Engineer: Which surface of the target does the binder cover?

Analyst: A patch of strands and adjoining loops on a TfoX N-terminal domain-containing protein from Pseudomonadota, where methionines and other nonpolar residues lie among lysines and arginines. All the structures and binding effects discussed here are computed, and none is measured.

Engineer: The target sequence is: MAYDEELSDRLQVELEGIMGISEKRMMGGLCFFLDGNMLAGAHRIKSEEPRFMFRVGKDNEAEALGREGAEIVELGGRRMGGLVFVAAEVCDQVALREWISLSMSFVAGLPAKELKG

The binder is a nanobody that starts as: QLQLQESGPGLVKPSETLSLTCTVSGGSISEAYFAWGWIRQPPGKGLEWIGHIDSEEDTNYNPSLENRVTISVDTSKNQFSLKLSSVTAADTAVYYCARLVDFDFDPPPILVRGQGTLVTVSS

The two are predicted to dock like this:
């Protein structure tokens, strides 16, 4: 399973220096975690355009879906509340920082947990 | 459309190893975003998570069972399996295999569940 190295590098640069950041290959890409909770990811699935994934939380869905290029993650016909894909082509450096900020507003409030797998 | 089918012995003797296989059809076990797991329901009780394995073959087990559980994949047969060692009567249950979301939930959400197979632990 492949992930987009360019997108993951962009995320890594923006997350540099933040305590508690770790990474793991999962969900068809490379995902970044804050204190063991998934925060954001860089994804490229065979035959699809590259995308970021952000965990924004259910309360932030309306705000997230109002931004350009966002859509709710849907896996196996199941809507994944609080998770969005964002098209990389519309996500410049400013947009990326705003997405990370939105994800942090939710994820930083979660209890720390051990990263599984 | 994805289907899951459990197979294995319905009767296991105490202290032996319970061994089940789940055959996946209508989809690939190697597909991203998904994990594959085992769940059981003892008679008259609720569902209990046993554990799961993701597409990178990383495993996560229920801490109460982790010393006795092994979950593995056989990609050539599109199957995954459960081995539960040192069984007792408390391990009598309907066992289900399942396709799960490979995400940071505890337990991960169930997308598709098999029909279940009763395993009885008895002398």
């Amino acid at each position: 399973m492949a992930y987009d190295e360019e997108l993951s590098d962009r995320l890594q640069v923006e997350l540099e220096g933040i305590m508690g950041i770790s990474e793991k290959r999962m969900m068809g890409g490379l995902c970044f975690f804050l204190d063991g909770n998934m925060l954001a990811g860089a994804h490229r699935i065979k035959s699809e355009e590259p995308r970021f994934m952000f965990r924004v939380g259910k309360d932030n869905e309306a705000e997230a879906l109002g931004r350009e290029g966002a859509e709710i993650v849907e896996l196996g016909g199941r809507r994944m509340g609080g998770l969005v894909f964002v098209a990389a082509e519309v996500c410049d450096q400013v947009a990326l920082r705003e997405w990370i900020s939105l994800s942090m507003s939710f994820v930083a409030g979660l209890p720390a947990k051990e990263l599984k797998g | 459309q994805l289907q899951l089918q459990e197979s294995g012995p319905g009767l296991v003797k105490p202290s032996e190893t319970l061994s089940l296989t789940c055959t996946v059809s209508g989809g690939s076990i190697s597909e991203a975003y998904f994990a594959w797991g085992w769940i059981r329901q003892p008679p008259g009780k609720g569902l209990e998570w046993i554990g799961h394995i993701d597409s990178e073959e990383d495993t996560n087990y229920n801490p109460s069972l982790e010393n006795r559980v092994t979950i593995s994949v056989d990609t050539s047969k599109n199957q995954f399996s459960l081995k539960l060692s040192s069984v007792t009567a408390a391990d009598t249950a309907v066992y289900y295999c399942a396709r799960l979301v490979d995400f940071d939930f505890d337990p991960p959400p169930i997308l598709v569940r098999g029909q279940g197979t009763l395993v009885t632990v008895s002398s």

Numbering runs sequentially along each chain, without an antibody scheme. What happens with the binder mutations Asn60 to Glu in CDR2 and Val101 to Ala in CDR3?

Analyst: The variant ranks about level with the reference, meaning the best design so far, here the starting one. Neither has a reliably placed complex, so there are no contacts to interpret. Mutations carry forward only when a variant ranks better.

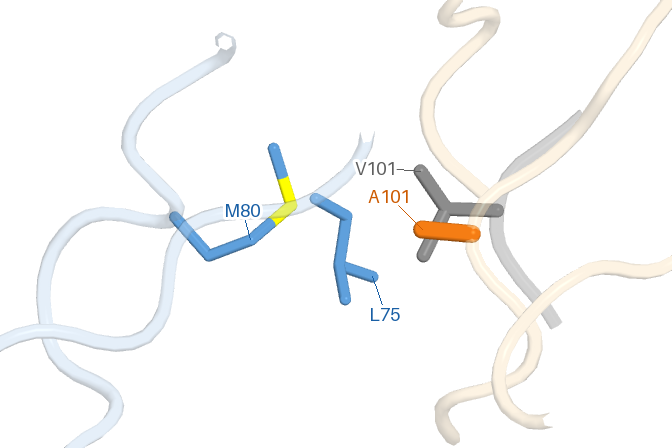
Binder Val101 to Ala with target Leu75 and Met80, showing the old side chain in gray, the new one in orange and target residues in blue. These views use one predicted model apiece and draw its polar contacts as dashes; the text goes by what most predictions agree on, which may be fewer bonds.

Engineer: What about Glu56 to Asp in CDR2?

Analyst: The ranking is essentially unchanged. The acid is shorter, and the nanobody's placement remains uncertain.

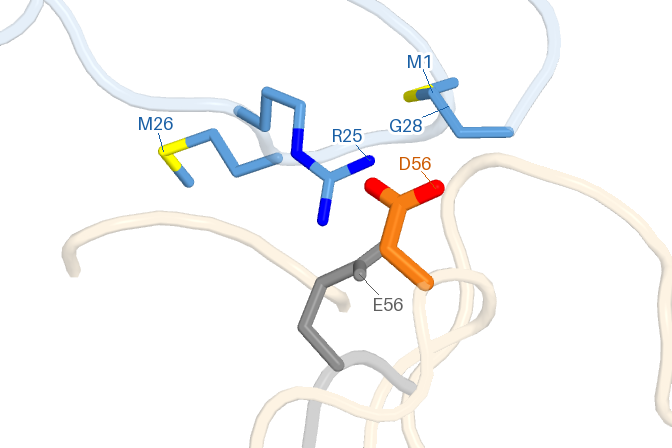
Glu56 to Asp with target Arg25, Met26 and Gly28.

Engineer: And Asp58 to Thr in the same loop?

Analyst: It scores about the same. Removing this negative charge still gives no dependable binding mode.

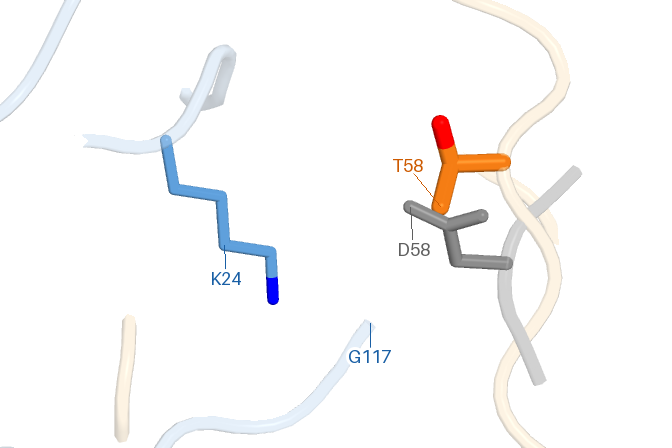
Asp58 to Thr with target Lys24 and Gly117.

Engineer: How does Pro109 to Ile in CDR3 fare?

Analyst: It ranks better and becomes the reference. The nanobody now adopts a definite position, although Ile109 only grazes the target's Arg78 and Met80. So little contact hardly explains the gain. Proline restricts the backbone, and replacing it may let CDR3 take a more suitable shape.

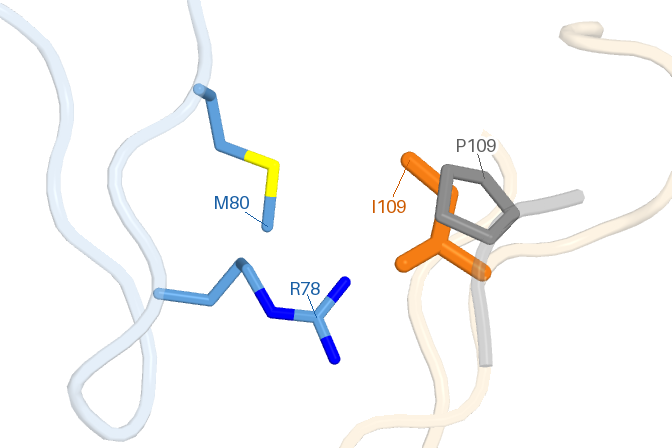
Pro109 to Ile with target Arg78 and Met80.

Engineer: What does Tyr33 to Gln in CDR1 do?

Analyst: It scores below the reference. Tyr33 rests against the target's His43, Ile45, Met53, Leu75 and Phe85, hydrogen bonds to Arg51, and shares a backbone hydrogen bond with Met27. Glutamine keeps only Leu75, probably because it lacks the ring's broad face. Binder Asp54 also loses its hold on target Met27.

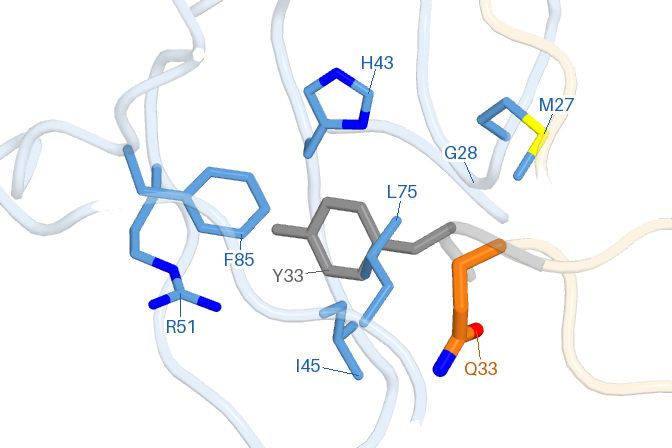
Tyr33 to Gln with target His43, Ile45, Arg51, Leu75 and Phe85.

Engineer: Suppose Phe34 to Trp in CDR1 comes with Ile110 to Trp in CDR3.

Analyst: That variant ranks far worse. In the reference, Phe34 lies against target Leu75 and Gly76, and Ile110 brushes target Arg78. With both tryptophans, the nanobody can no longer be placed reliably. Excess bulk is plausible, but either mutation could be responsible.

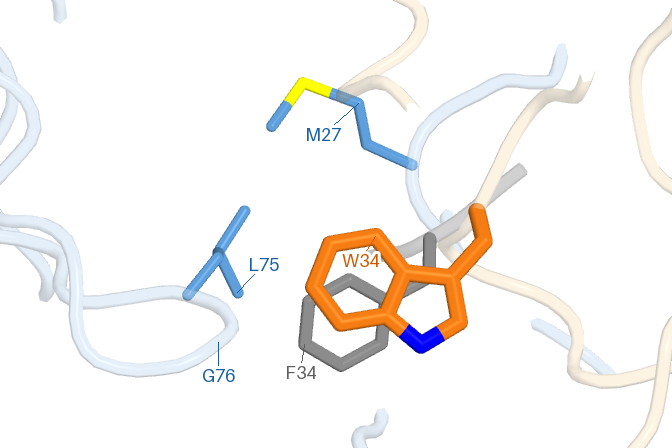
Phe34 to Trp with target Met27, Leu75 and Gly76.

Engineer: And Leu100 to Tyr in CDR3?

Analyst: It is expected to be a weaker binder. Leucine just reaches target Met27, while tyrosine finds no consistent partner. Binder Ala35 and Asp54 both lose contact with Met27, though Tyr33 gains some, suggesting that the larger ring disturbs its neighbours.

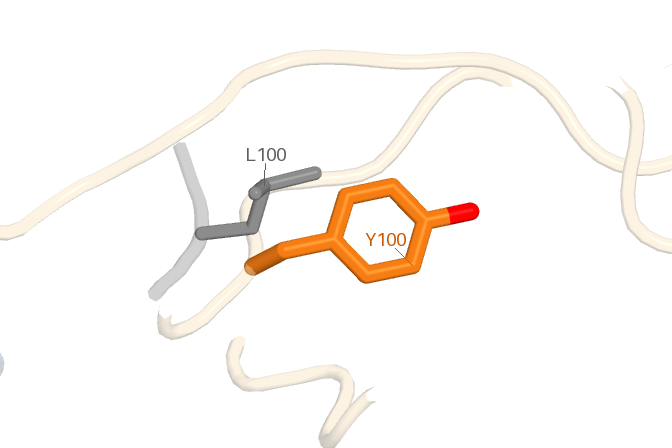
Leu100 to Tyr, with no target residue close enough to draw.

Engineer: What comes of Tyr33 to Lys?

Analyst: It scores far below the reference. The tyrosine's network gives way to a complex with no dependable arrangement. Lysine removes the ring and would bring positive charge near target Arg51, both likely to be unfavorable.

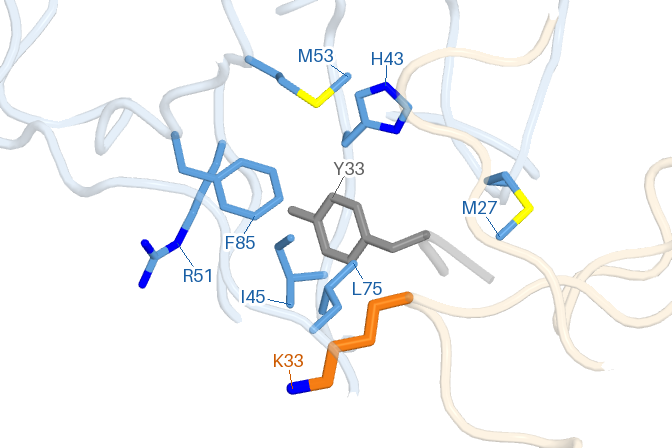
Tyr33 to Lys with target His43, Ile45, Arg51, Leu75 and Phe85.

Engineer: How about Phe103 to Leu in CDR3?

Analyst: It ranks worse. Phenylalanine nestles among the target's Met27, Cys31, Met38, Met53 and Leu75, whereas leucine meets Met27 and Leu83. Aromatic rings pair well with sulfur-containing side chains, and the smaller leucine appears to fill this site less completely.

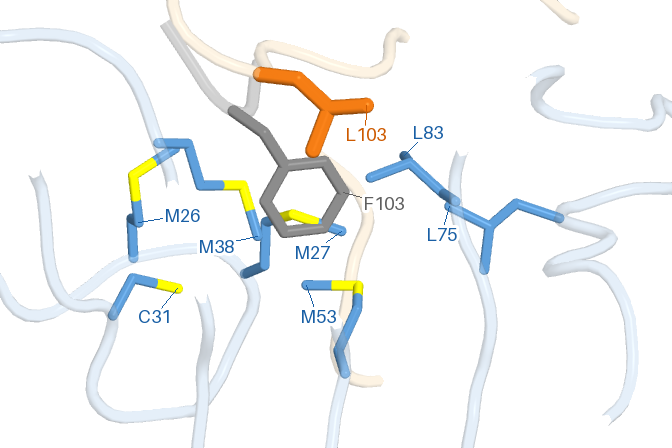
Phe103 to Leu with target Met27, Cys31, Met38, Met53, Leu75 and Leu83.

Engineer: And next door, Asp102 to Leu?

Analyst: This scores below the reference. Either side chain only skims target Met26 and Met27, so the nonpolar replacement gains little there. The cost may be indirect, since binder Ala35 and Asp54 come away from Met27.

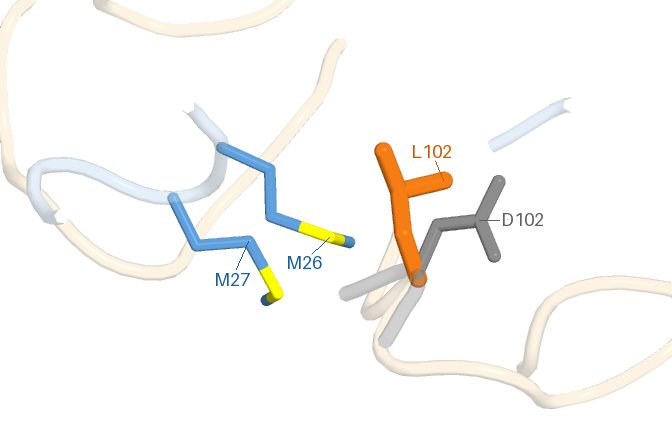
Asp102 to Leu with target Met26 and Met27.

Engineer: What does Val101 to Ala do by itself?

Analyst: A weaker binder is expected. Valine presses against target Met80, which alanine scarcely reaches. Binder Phe103 picks up contact with that methionine, but Asp54 loses its hydrogen bond to target Met27. The earlier variant containing this mutation may have hidden the cost because it had no settled interface to lose.

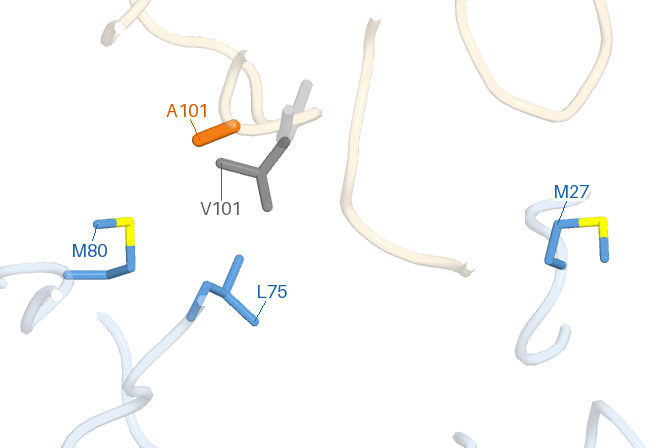
Val101 to Ala with target Met27, Leu75 and Met80.

Engineer: Where does Tyr33 to Glu land?

Analyst: It ranks worse. Glutamate retains target Ile45 and Leu75 but loses the tyrosine's other contacts, and forms no salt bridge with Arg51. Neutral, positive and negative replacements all fall short, which points to the missing ring as their shared problem.

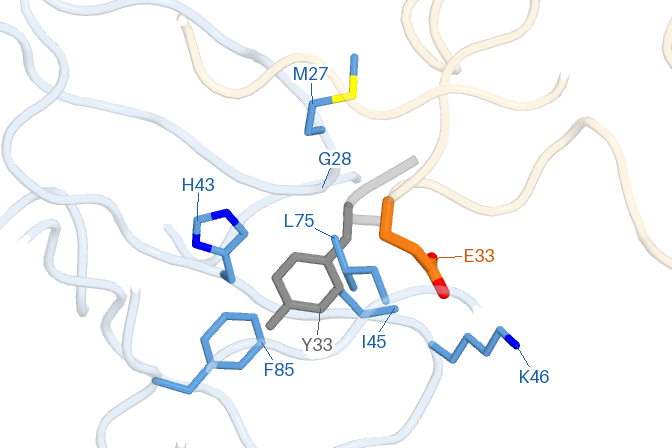
Tyr33 to Glu with target His43, Ile45, Lys46, Leu75 and Phe85.

Engineer: What about Asp54 to Thr in CDR2?

Analyst: The variant scores below the reference. Aspartate sits against target Met27 and hydrogen bonds to its backbone, while threonine makes only glancing contact. The salt bridge from binder Glu56 to target Arg25 also disappears, so Asp54 may help position the surrounding loop.

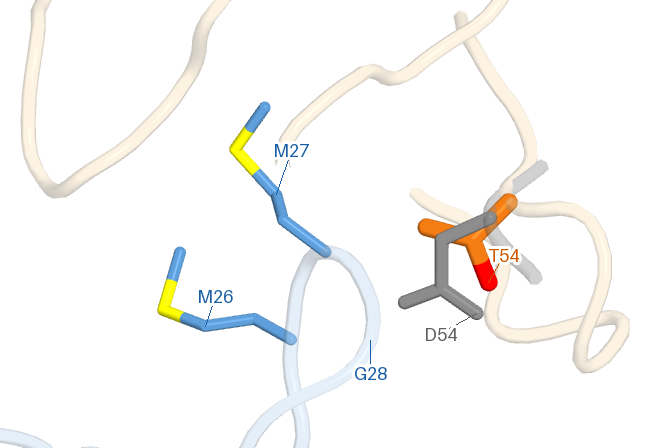
Asp54 to Thr with target Met26, Met27 and Gly28.

Engineer: How do Ala35 to Phe in CDR1 and Glu56 to Asp fare together?

Analyst: They rank better, and both enter the reference. Phe35 keeps alanine's contact with target Met27 and offers a larger nonpolar face. Asp56 preserves the salt bridge to target Arg25, gives up Ala2, lies along Arg25 and Met26, and hydrogen bonds to the Gly28 backbone. Binder Asp58 gains a salt bridge to target Lys24 and contact with Met26. Neither mutation can take sole credit, since Glu56 to Asp appears alone only in a background with no settled placement.

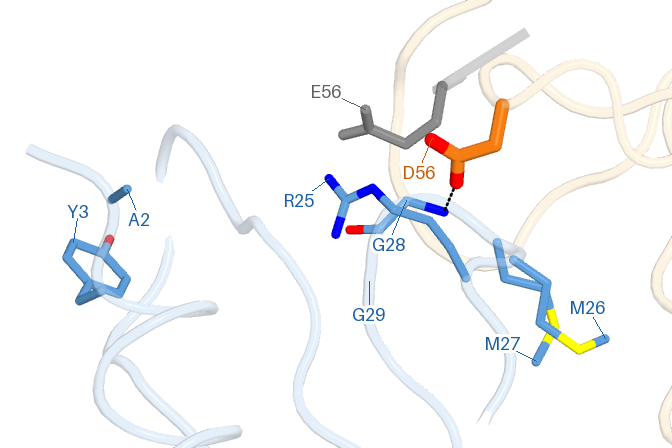
Glu56 to Asp with target Ala2, Arg25, Met26 and Gly28.

Engineer: And Asp104 to Gly in CDR3?

Analyst: It is expected to be a stronger binder and becomes the reference. The backbone hydrogen bond to target Lys113 survives, but the salt bridge to it goes, as does binder Ile109's contact with target Arg78. These contacts do not explain the gain. Glycine may permit a more comfortable turn.

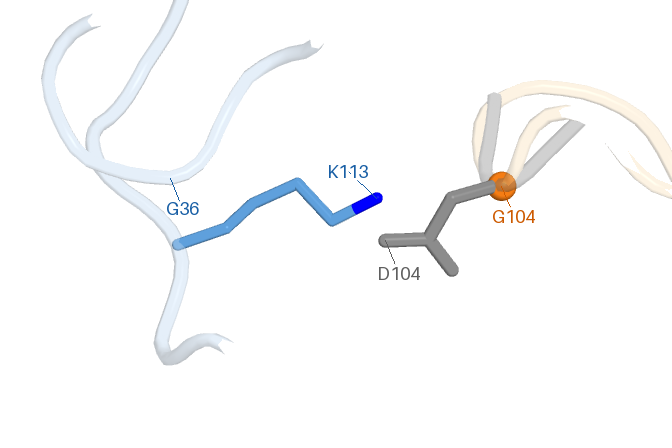
Asp104 to Gly with target Gly36 and Lys113.

Engineer: What happens with Tyr33 to Trp plus Phe105 to Tyr in CDR3?

Analyst: The pair ranks far worse. Trp33 covers much the same target surface as tyrosine but lacks the hydrogen bonds to Met27 and Arg51. Tyr105 keeps target Arg55 and loses Leu83. The nanobody shifts, loosening its Asp54 and Asp56 contacts. This variant cannot separate the two mutations' effects.

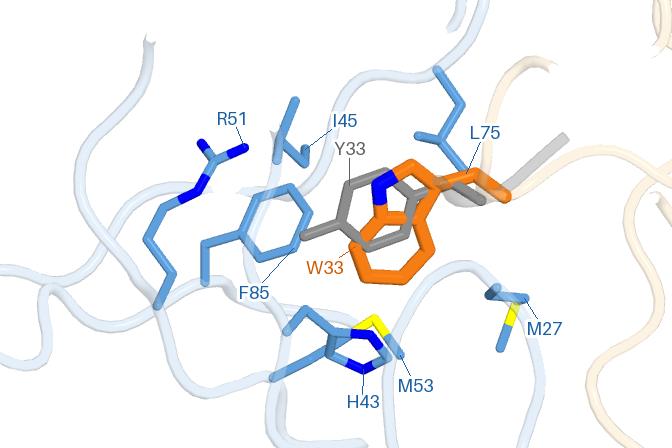
Tyr33 to Trp with target Met27, His43, Ile45, Arg51, Leu75 and Phe85.

Engineer: And Phe105 to Tyr alone?

Analyst: It too scores far below the reference. The ring again keeps target Arg55 and leaves Leu83, and binder Ile109 loses target Met80. A new backbone hydrogen bond to target Lys113 does not compensate. The added hydroxyl may fit poorly in this partly nonpolar site. This mutation could account for the preceding drop, leaving the effect of Trp33 unresolved.

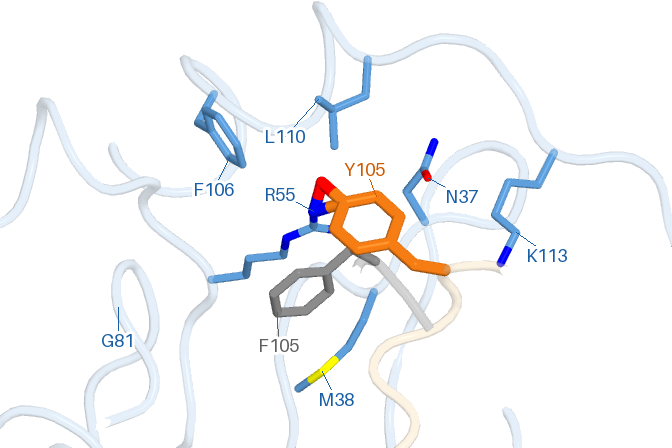
Phe105 to Tyr with target Met38, Arg55, Gly81 and Lys113.

Engineer: How about Phe105 to Trp with Ile109 to Asp?

Analyst: A far weaker binder is expected. Trp105 retains target Arg55 and Leu83, but Asp109 only brushes target Arg78 and Met80, where isoleucine rests against the methionine. Binder Ile110 does gain a backbone hydrogen bond to Arg78. Lost nonpolar contact, tryptophan's bulk or both could be responsible.

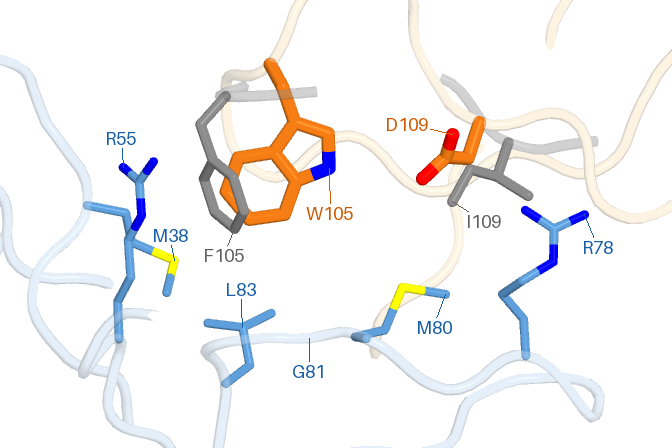
Phe105 to Trp and Ile109 to Asp with target Arg55, Arg78, Met80 and Leu83.

Engineer: And Phe35 to Trp with Phe105 to Leu?

Analyst: That ranks far worse. Trp35 reaches target Met26 as well as Met27, while Leu105 loses target Leu83 and only skims Arg55 and Lys113. Binder Tyr33 loses its backbone bond to Met27, and Asp56 no longer lies against Arg25 and Met26. Crowding at one site and underfilling at the other are both plausible.

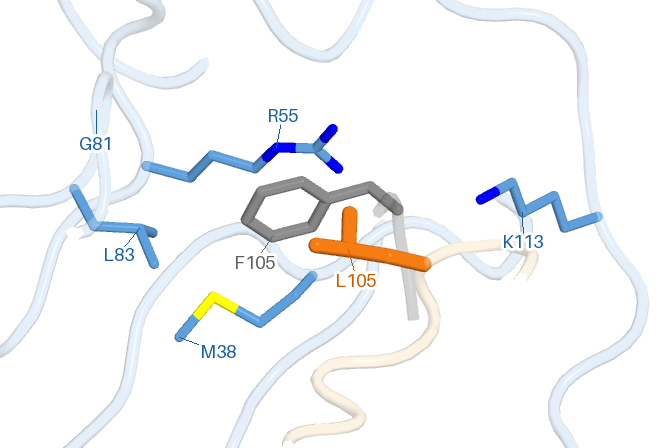
Phe105 to Leu with target Met38, Arg55, Leu83 and Lys113.

Engineer: Which design is best overall?

Analyst: The one carrying Ala35 to Phe, Glu56 to Asp, Asp104 to Gly and Pro109 to Ile. It ranks far better than the start, with moderate confidence in its predicted interface. Its sequence is: QLQLQESGPGLVKPSETLSLTCTVSGGSISEAYFFWGWIRQPPGKGLEWIGHIDSDEDTNYNPSLENRVTISVDTSKNQFSLKLSSVTAADTAVYYCARLVDFGFDPPIILVRGQGTLVTVSS

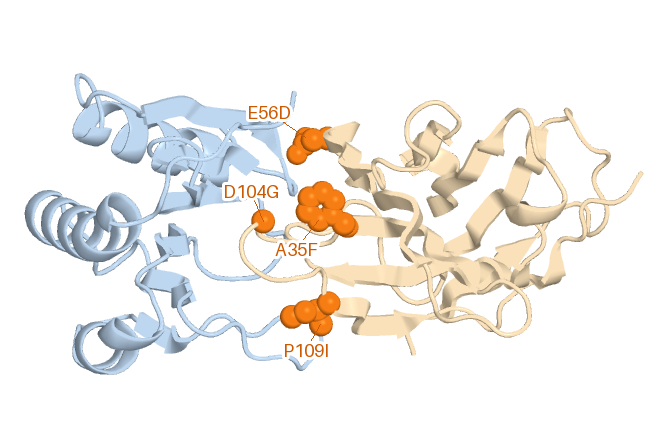
The final complex, with the target pale blue, the binder pale orange and side chains that differ from the start as orange spheres.

Engineer: What does this target want from a binder?

Analyst: The predictions favor well-fitted aromatic rings on its nonpolar surface. Binder Tyr33 combines broad packing with hydrogen bonds, Phe103 sits among the methionines, and Phe105 lies against target Arg55 and Leu83. Phe34, Phe35, Val101 and Ile109 add nonpolar cover over the target's Met27, Leu75 and Met80. In CDR2, the favored design has aspartates at 54, 56 and 58, meeting the backbone and side chains from target Lys24 to Gly28. In CDR3, glycine is preferred to aspartate at 104, and isoleucine to proline at 109.

The predictions argue against flexible polar side chains at binder position 33, smaller ones at 101 or 103, threonine at 54, leucine at 102, and tyrosine at 100 or especially 105. Every variant adding tryptophan ranks far worse, though always alongside another mutation. Many lower-ranking variants also loosen the hold on target Met27, so those contacts appear worth protecting.